# Nanobody mutations against a Calidithermus histidine phosphatase

The target is a histidine phosphatase superfamily (Branch 1) protein from Calidithermus, possibly a single domain of it.

Target sequence: MAPRLLLLLWLGSVALGQGLQGPELLGELRKGGYVIYFRHAETDQSQGPLELANKDRIPADYLDCSLQRNLDARGREQALAIGRAFRELGIPVGAVLSSPYCRCRDTAELAFGRSARSDVLLGVGVTEAEMRAKLPEFRRLLSTPPAPGTNTVLVAHLGPLNYLTDRAIELEQGEAAVIRPLGERGYGLVARLEPEGWARLAAR

Starting nanobody, numbered sequentially rather than by an antibody scheme: DVQLVESGGGLVQPGGSLRLSCAASESIFSGYAMAWYRQGPGEQRELVAVISTSGNAVYADSVKGRFTISRDNAKNMVYLLMSNLRPEDTAVYYCNRYYHGPWGQGTQVTVSS

The two are predicted to dock like this:
């Protein structure tokens, strides 16, 4: 049995500690107050070379999904299942922000019905310098308490969280990090869930 | 402000086709996945199909291969093309934002010989 540790968070870093799980995590999520960062759901990996070849041709509105790597059928099903779990378990969702890439937008919309574009969540098609320039604002997203009684959802790529945490957190497709925002004191990792883990939260 | 108007229902013979339409206000449509639901007599409302703003769709197993959801983002319209209709498709059909939103009046589809 792993001891339950409070994840202590302070400015400039993610402290490693014990998280919440199962019914305890569900109880906290029902209260709201968390930022939930998703890496987009499963994609058709055979489209990777196509996207790489088109990286300089993707328009700034990101509306042409034919130039991008997209969710596959399993990824679309993962997103729907995540959304069903949130509704059935009564996990409140406030803001839903996503990278403008189609795979992120679709994950947000198929799970939570909506998406709002946030360019700070871009993690593909940007240089290292561009990524680092976005990190202060990305850190603020993780550190900002949601509207009362809700959780904030962020849907993005591997890159933003990976860069911010110096590779301490590397999510697989469809995985999420549940983050406690602490304002100026920073943020902390509370849980990491695979796509199927949401439906299991009520189990003890 | 929620304004949704479903239309295009009617009486059709088994094997026939219908195209349902849903007109929505910009505030309902922009930035939302849209869905069709249906409710048969004495039944619970069920999801039929959902479509993202990017045009990616998912269907209930009972209609897969027979129904096609589509959207026209410029006109704030959602459509459901129903083909090879069966008596069990008889229901009131509702359009709405997926995951959100109150219900409109719906449009009745009756499949009967």
């Amino acid at each position: 049995m792993a001891p339950r540790l409070l994840l202590l968070l302070w400015l400039g870093s993610v402290a490693l500690g014990q998280g919440l799980q199962g019914p305890e995590l569900l109880g906290e999520l029902r209260k709201g107050g968390y930022v939930i960062y998703f890496r987009h759901a499963e994609t058709d990996q055979s489209q990777g070379p196509l996207e790489l070849a088109n990286k300089d041709r993707i328009p700034a509105d990101y509306l042409d999904c034919s130039l991008q790597r997209n969710l596959d059928a399993r990824g679309r099903e993962q997103a729907l299942a995540i959304g069903r779990a949130f509704r059935e378990l009564g996990i409140p969702v406030g803001a839903v922000l996503s990278s403008p890439y189609c795979r992120c937008r679709d994950t947000a919309e198929l799970a939570f019905g909506r998406s709002a574009r946030s360019d700070v969540l871009l993690g593909v098609g940007v240089t290292e310098a561009e990524m680092r320039a976005k990190l202060p604002e990305f850190r603020r997203l993780l550190s900002t308490p949601p509207a009362p009684g809700t959780n904030t959802v962020l849907v993005a790529h591997l890159g933003p969280l990976n860069y911010l945490t110096d590779r301490a957190i590397e999510l697989e497709q469809g995985e999420a990090a549940v983050i406690r925002p602490l304002g100026e004191r920073g943020y902390g990792l509370v849980a990491r869930l695979e796509p199927e883990g949401w439906a299991r939260l009520a189990a003890r | 402000d929620v304004q949704l108007v479903e239309s295009g229902g009617g009486l059709v013979q088994p094997g026939g086709s219908l195209r349902l339409s849903c007109a929505a206000s910009e505030s309902i449509f922009s930035g939302y996945a849209m869905a069709w639901y249906r409710q048969g007599p004495g039944e619970q409302r069920e999801l039929v199909a959902v479509i993202s703003t990017s045009g990616n769709a998912v269907y209930a197993d009972s209609v897969k291969g027979r129904f096609t959801i589509s959207r026209d983002n410029a006109k704030n319209m959602v459509y459901l093309l129903m083909s090879n209709l069966r008596p069990e498709d008889t229901a009131v059909y509702y359009c709405n934002r997926y995951y959100h939103g109150p219900w409109g009046q719906g449009t009745q589809v009756t499949v009967s010989s």

All structures are computed, and every verdict on binding rests on a predicted score for the interface, not on a measurement.

## Y98N/Y99M

Both mutations remove tyrosines from the binder's CDR3. Tyr98 lies against the target's Leu80 and Leu110, while Tyr99 covers its Arg87, Ala111, Phe112 and Gly113.

The variant is far inferior to the starting design by the score and cannot be placed reliably on the target. A small, polar asparagine is probably a poor partner for two leucines, though the methionine may share the blame.

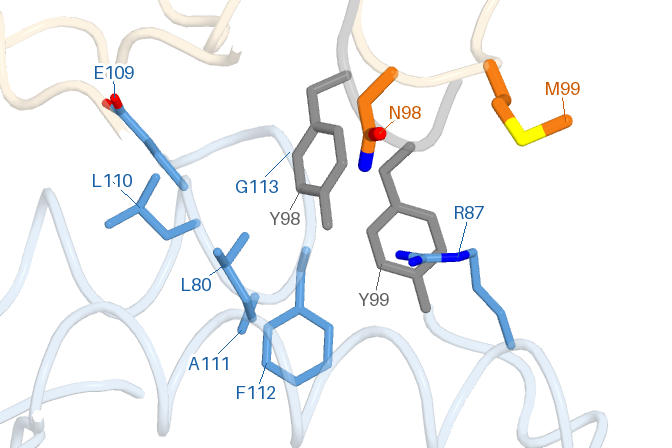
Y98N/Y99M laid onto the earlier pose near Leu80, Arg87, Leu110 and Phe112, with old side chains gray, new ones orange and target residues blue. Each close-up shows one of several predicted models, with close polar atoms joined by dashes; the text counts only contacts that most of the models share.

## Y32R/Y99S

Binder Tyr32, in CDR1, rests against target Arg114, and Tyr99 spans the surface from Arg87 to Gly113.

This pair is predicted to diminish binding sharply, and no dependable pose emerges. Arg32 would bring a positive charge near Arg114, and serine would leave much of Tyr99's footprint bare. Either could be responsible.

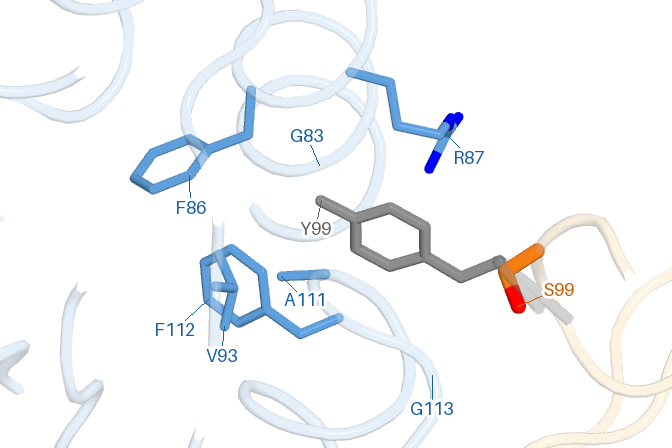
Y99S overlaid on the earlier pose, with target Arg87, Ala111, Phe112 and Gly113.

## T53S/Y98N

In the binder's CDR2, Thr53 touches target Glu109 and hydrogen-bonds to it through both side chain and backbone. Tyr98 covers Leu80 and Leu110.

By the score, the variant is greatly inferior, and its placement is uncertain. Serine keeps the hydroxyl at position 53, so suspicion falls mainly on Asn98, which again removes the ring from the leucines.

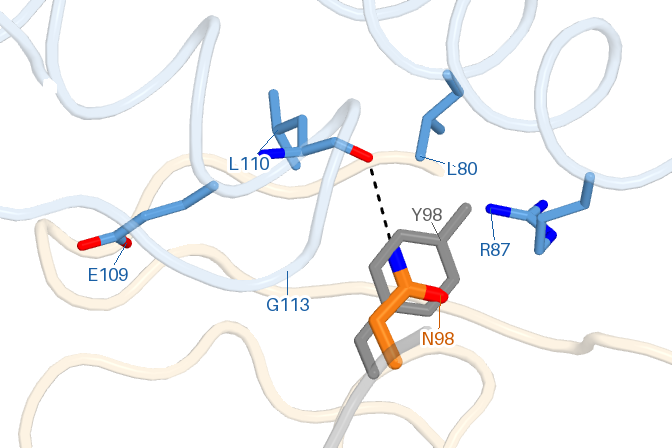
Y98N beside target Leu80, Glu109 and Leu110.

## A33W/S54T

Binder Ala33 sits against target Glu109 and Gly113, with a backbone-to-backbone hydrogen bond to the latter. Ser54 hydrogen-bonds to the target's Arg105 and Asp106.

A steep drop in binding is predicted, with no credible pose. Where two backbones approach so closely, tryptophan probably has no room, although threonine's extra methyl could also interfere.

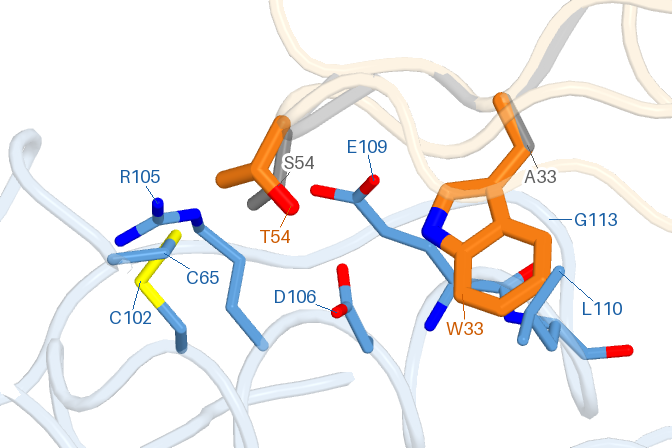
A33W/S54T on the earlier pose, near target Arg105, Asp106, Glu109 and Gly113.

## S52W/S54R/V58I

Binder Ser52 and Ser54 both hydrogen-bond to target Asp106, and Ser54 also reaches Arg105. Val58 contacts the target's Arg76 and Leu80.

The triple variant is much inferior by the score and finds no settled position. Two hydroxyls that suit a carboxylate give way to large side chains, which plausibly crowd CDR2 off this helix. The milder V58I cannot be judged separately.

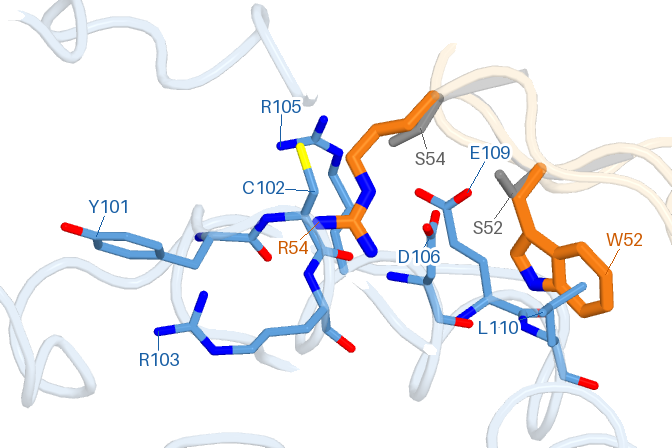
S52W/S54R superposed on the earlier pose, with target Arg105, Asp106 and Glu109.

## A33G/S54E

These mutations remove the binder's Ala33 methyl, next to target Glu109 and Gly113, and replace Ser54, the partner of Arg105 and Asp106.

The variant is predicted to diminish binding greatly, and its pose is unreliable. Glutamate might pair with Arg105, but it would also face the negative Asp106. Glycine may meanwhile loosen CDR1.

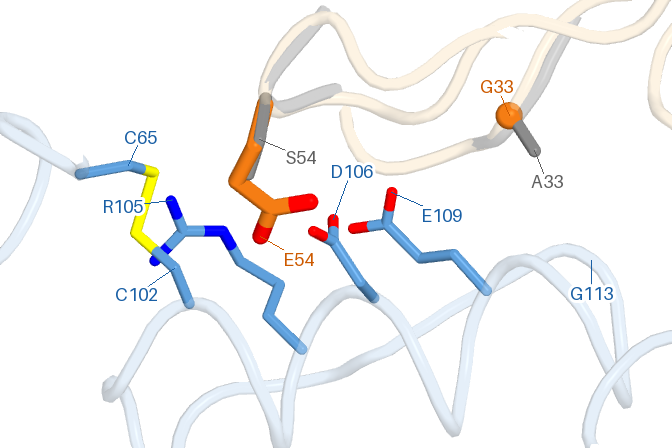
A33G/S54E placed on the earlier pose, near target Arg105, Asp106, Glu109 and Gly113.

## S52F/Y98R

Binder Ser52 hydrogen-bonds to target Asp106, and Tyr98 lies over Leu80 and Leu110.

The score rates this variant far inferior, and no trustworthy complex forms in the model. Phenylalanine cannot supply the serine's hydrogen bond, and arginine would put a charge on a hydrophobic patch. The starting design remains the current lead.

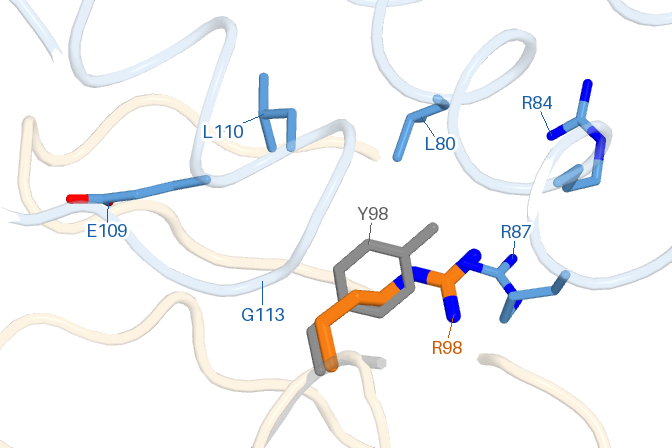
Y98R laid over the earlier pose, with target Leu80, Arg84, Arg87 and Leu110.

## Y99L/H100Y

Binder Tyr99 contacts target Arg87 and Ala111 through Gly113. Its neighbor His100 leans on Arg114 and hydrogen-bonds both to that residue and to the Phe112 backbone.

Together the mutations are predicted to boost binding, and this variant becomes the current lead. Leu99 retains contact with Arg87 and Phe112, and Tyr100 hydrogen-bonds to Arg114. Position 99 thus appears not to need a ring. The contacts are fewer than before, however, so they do not explain the gain.

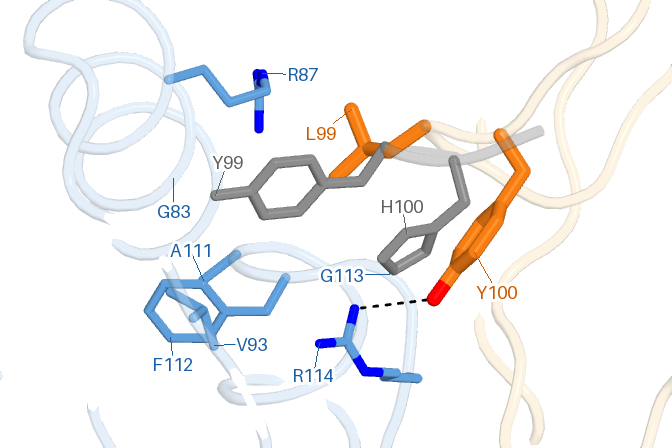
Y99L/H100Y beside target Arg87, Phe112, Gly113 and Arg114.

## Y32N/N56S/Y98F

In the current lead, Tyr32 lies along target Arg114, Asn56 touches and hydrogen-bonds to Asp106, and Tyr98 covers Leu80 and Leu110.

The variant is superior by the score, and all three mutations are carried forward. Phe98 keeps both leucine contacts. Asn32 only grazes Glu109, Gly113 and Arg114, Ser56 just brushes Arg76 and Asp106, and binder Ser54 loses its bond to Arg105. A ring without a hydroxyl may suit the leucines better, but no mutation here is isolated. The old contacts at 32 and 56 seem dispensable.

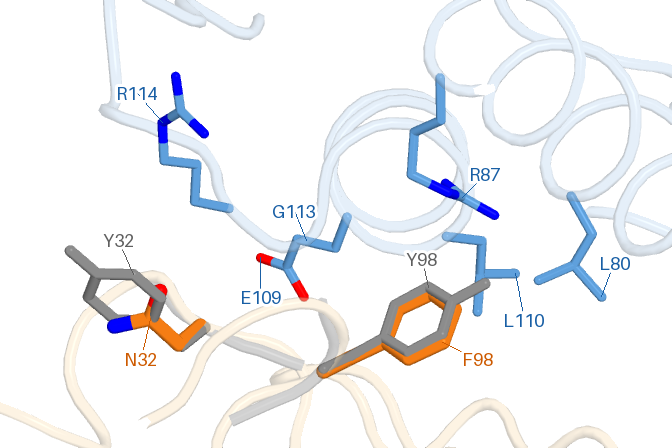
Y32N/Y98F with target Leu80, Leu110, Gly113 and Arg114.

## N32H/S54F

Binder Asn32 makes only glancing contact around target Arg114. Ser54 now sits against Cys102 and hydrogen-bonds to Asp106.

Relative to the current lead, the pair is predicted to diminish binding. His32 meets Arg114, and Phe54 reaches Leu63, Cys65, Cys102 and Arg105, but the bond from position 54 to Asp106 is gone. Elsewhere, binder Ser56 moves against Asp106, while Thr53 loses packing with Glu109, Phe98 leaves Leu110 and Tyr100 loses a bond to the Phe112 backbone. The added bulk may shift the whole binder.

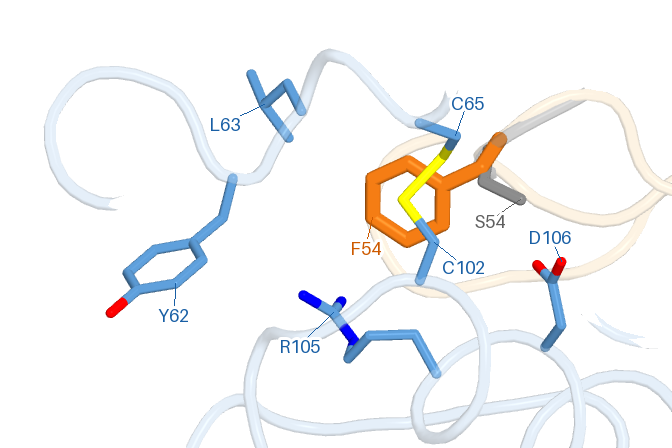
S54F among target Leu63, Cys65, Cys102, Arg105 and Asp106.

## A33H/F98L

Binder Ala33 touches target Glu109 and holds the backbone bond to Gly113. Phe98 rests on Leu80 and Leu110.

This variant proves far inferior by the score, with no reliable pose. Histidine may be too large for position 33, and leucine, though hydrophobic, may not cover the patch as a ring does.

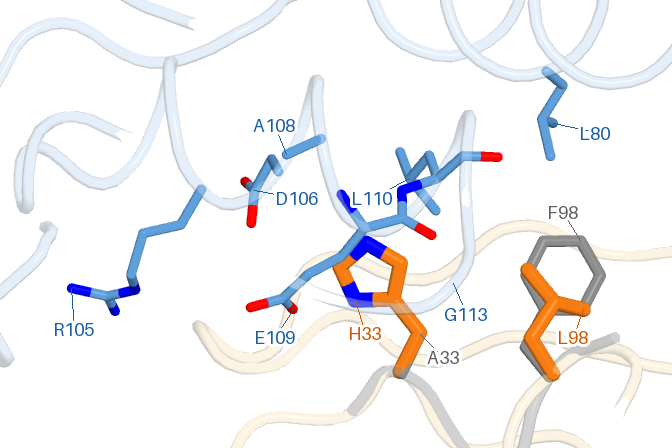
A33H/F98L overlaid on the earlier pose, near target Leu80, Glu109, Leu110 and Gly113.

## G31Y/L99F/Y100F

Binder Gly31 forms a backbone hydrogen bond with target Ser115, and Leu99 contacts Arg87 and Phe112. Tyr100 lies across Gly113 and Arg114, hydrogen-bonding to Arg114 and the Phe112 backbone.

The mutations are predicted to diminish binding substantially. Tyr31 keeps the backbone bond and Phe99 adds contacts with Gly83, Ala111 and Gly113, but Phe100 has no persistent contact with the target. Binder Ser54 also leaves Cys102, while Ser56 gains a bond to Asp106 and Phe98 reaches Gly113. Loss of the polar anchor at 100 is the likeliest cause, though it is not tested alone.

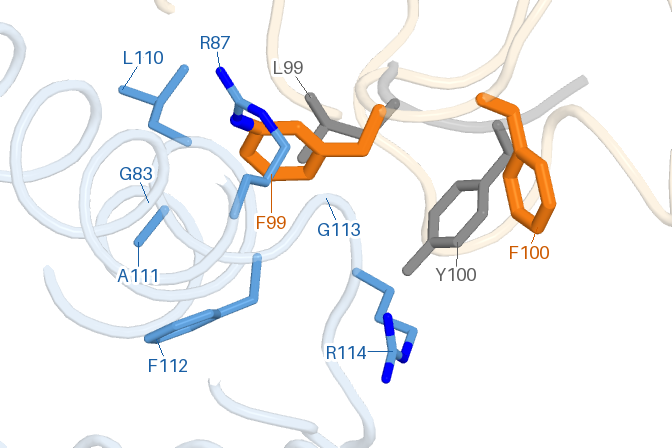
L99F/Y100F beside target Arg87, Phe112, Gly113 and Arg114.

## F29L/S52T

Phe29, in the binder's CDR1, has no lasting contact with the target. Ser52 hydrogen-bonds to target Asp106 and touches Glu109.

A boost in binding is predicted, making this variant the current lead. Thr52 keeps the hydrogen bond and fits against Asp106, Glu109 and Leu110, although binder Val50 loses contact with Leu110. The added methyl plausibly fills a small gap without sacrificing the hydroxyl. Leu29 stays off the interface, but an indirect effect on the loop is possible.

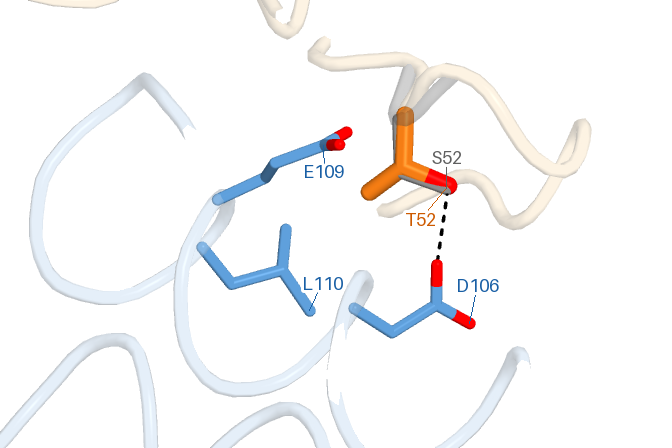
S52T against target Asp106, Glu109 and Leu110.

## S54R/F98L

Binder Ser54 adjoins target Cys102 and hydrogen-bonds to Asp106, while Phe98 bridges Leu80 and Leu110.

By the score, the variant is far inferior to the current lead. Arg54 extends over Leu63, Cys65, Cys102 and Arg105, losing the Asp106 bond and placing its positive charge close to that of Arg105. Leu98 touches Leu110 and Gly113 but misses Leu80. Repulsion and poorer hydrophobic coverage probably both contribute.

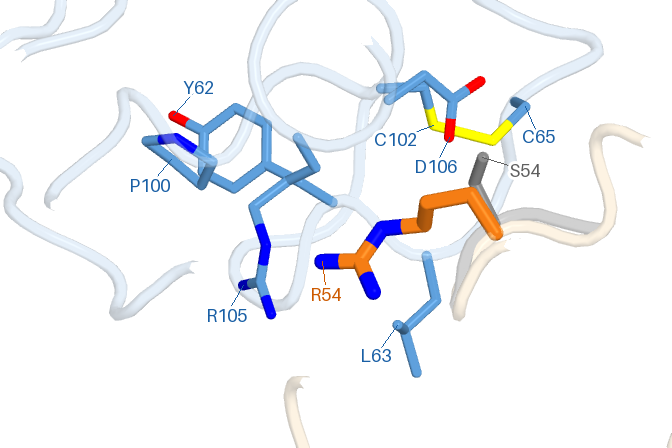
S54R near target Leu63, Cys65, Cys102, Arg105 and Asp106.

## S56Y/L99I

Binder Ser56 only skims target Arg76 and Asp106, and Leu99 sits against Arg87 and Phe112.

The variant is predicted to diminish binding. Ile99 keeps the same partners, and Tyr56 both contacts and hydrogen-bonds to Arg76, but binder Val58 loses Arg76 and Leu80. The tyrosine may displace more useful packing than it adds, though isoleucine's different branching could also matter.

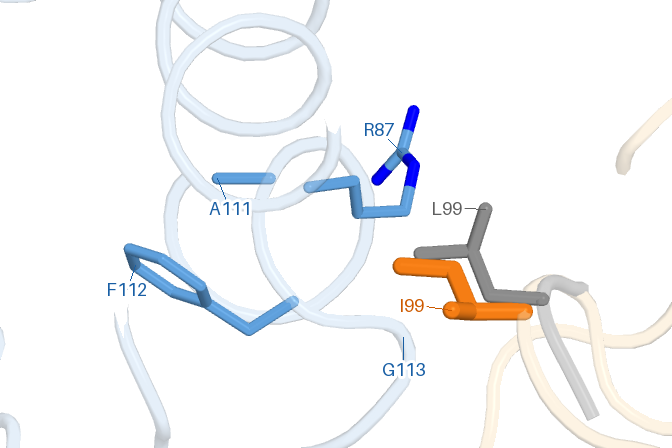
L99I beside target Arg87, Ala111, Phe112 and Gly113.

## T52R/L99A

Binder Thr52 hydrogen-bonds to target Asp106 and nestles against Glu109 and Leu110. Leu99 contacts Arg87 and Phe112.

The result is greatly inferior by the score and has no convincing pose. Arginine complements the nearby acids in charge but is probably too long for this site, like the bulky rings tried here earlier. Alanine would also give up most of Leu99's packing.

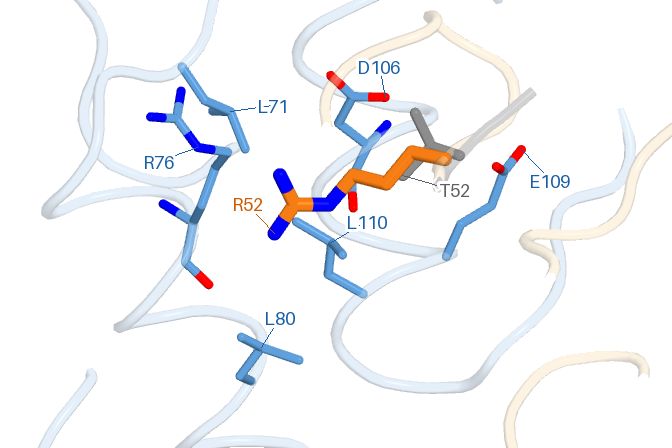
T52R on the earlier pose, among target Arg76, Asp106, Glu109 and Leu110.

## The resulting design

The best design carries F29L/Y32N/S52T/N56S/Y98F/Y99L/H100Y. It is far superior to the start by the score, and its interface is predicted with confidence.

Final sequence: DVQLVESGGGLVQPGGSLRLSCAASESILSGNAMAWYRQGPGEQRELVAVITTSGSAVYADSVKGRFTISRDNAKNMVYLLMSNLRPEDTAVYYCNRFLYGPWGQGTQVTVSS

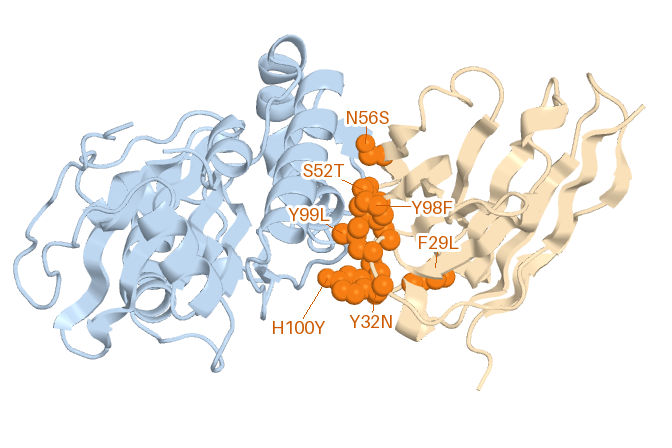
The whole final complex, with the target pale blue, the binder pale orange and side chains that differ from the start as orange spheres.

## What the predictions favor

Because mutations always come in groups, these preferences are inferences.

Against the target helix bearing Arg105, Asp106 and Glu109, the predictions favor small hydroxyl side chains in CDR2. Binder Thr52 and Ser54 hydrogen-bond to Asp106, and Thr53 to Arg105 and Glu109. Every variant with an aromatic or charged residue at 52 or 54 is inferior by the score.

The target's Leu80 and Leu110 appear to want hydrophobic cover from binder Val58 and a ring at 98, with phenylalanine in the best design. Asparagine, arginine and leucine at 98 occur only in much inferior variants. Leucine at 99 suffices against Arg87 and Phe112.

Along the target loop from Gly113 to Ser115, binder Gly31 and Ala33 supply backbone hydrogen bonds, and no replacement tried for Ala33 is carried forward. Position 100 seems to need a ring that can hydrogen-bond to Arg114, as tyrosine does.

Overall, the predictions favor modest changes that preserve these anchors, and disfavor extra bulk that gains new contacts at their expense.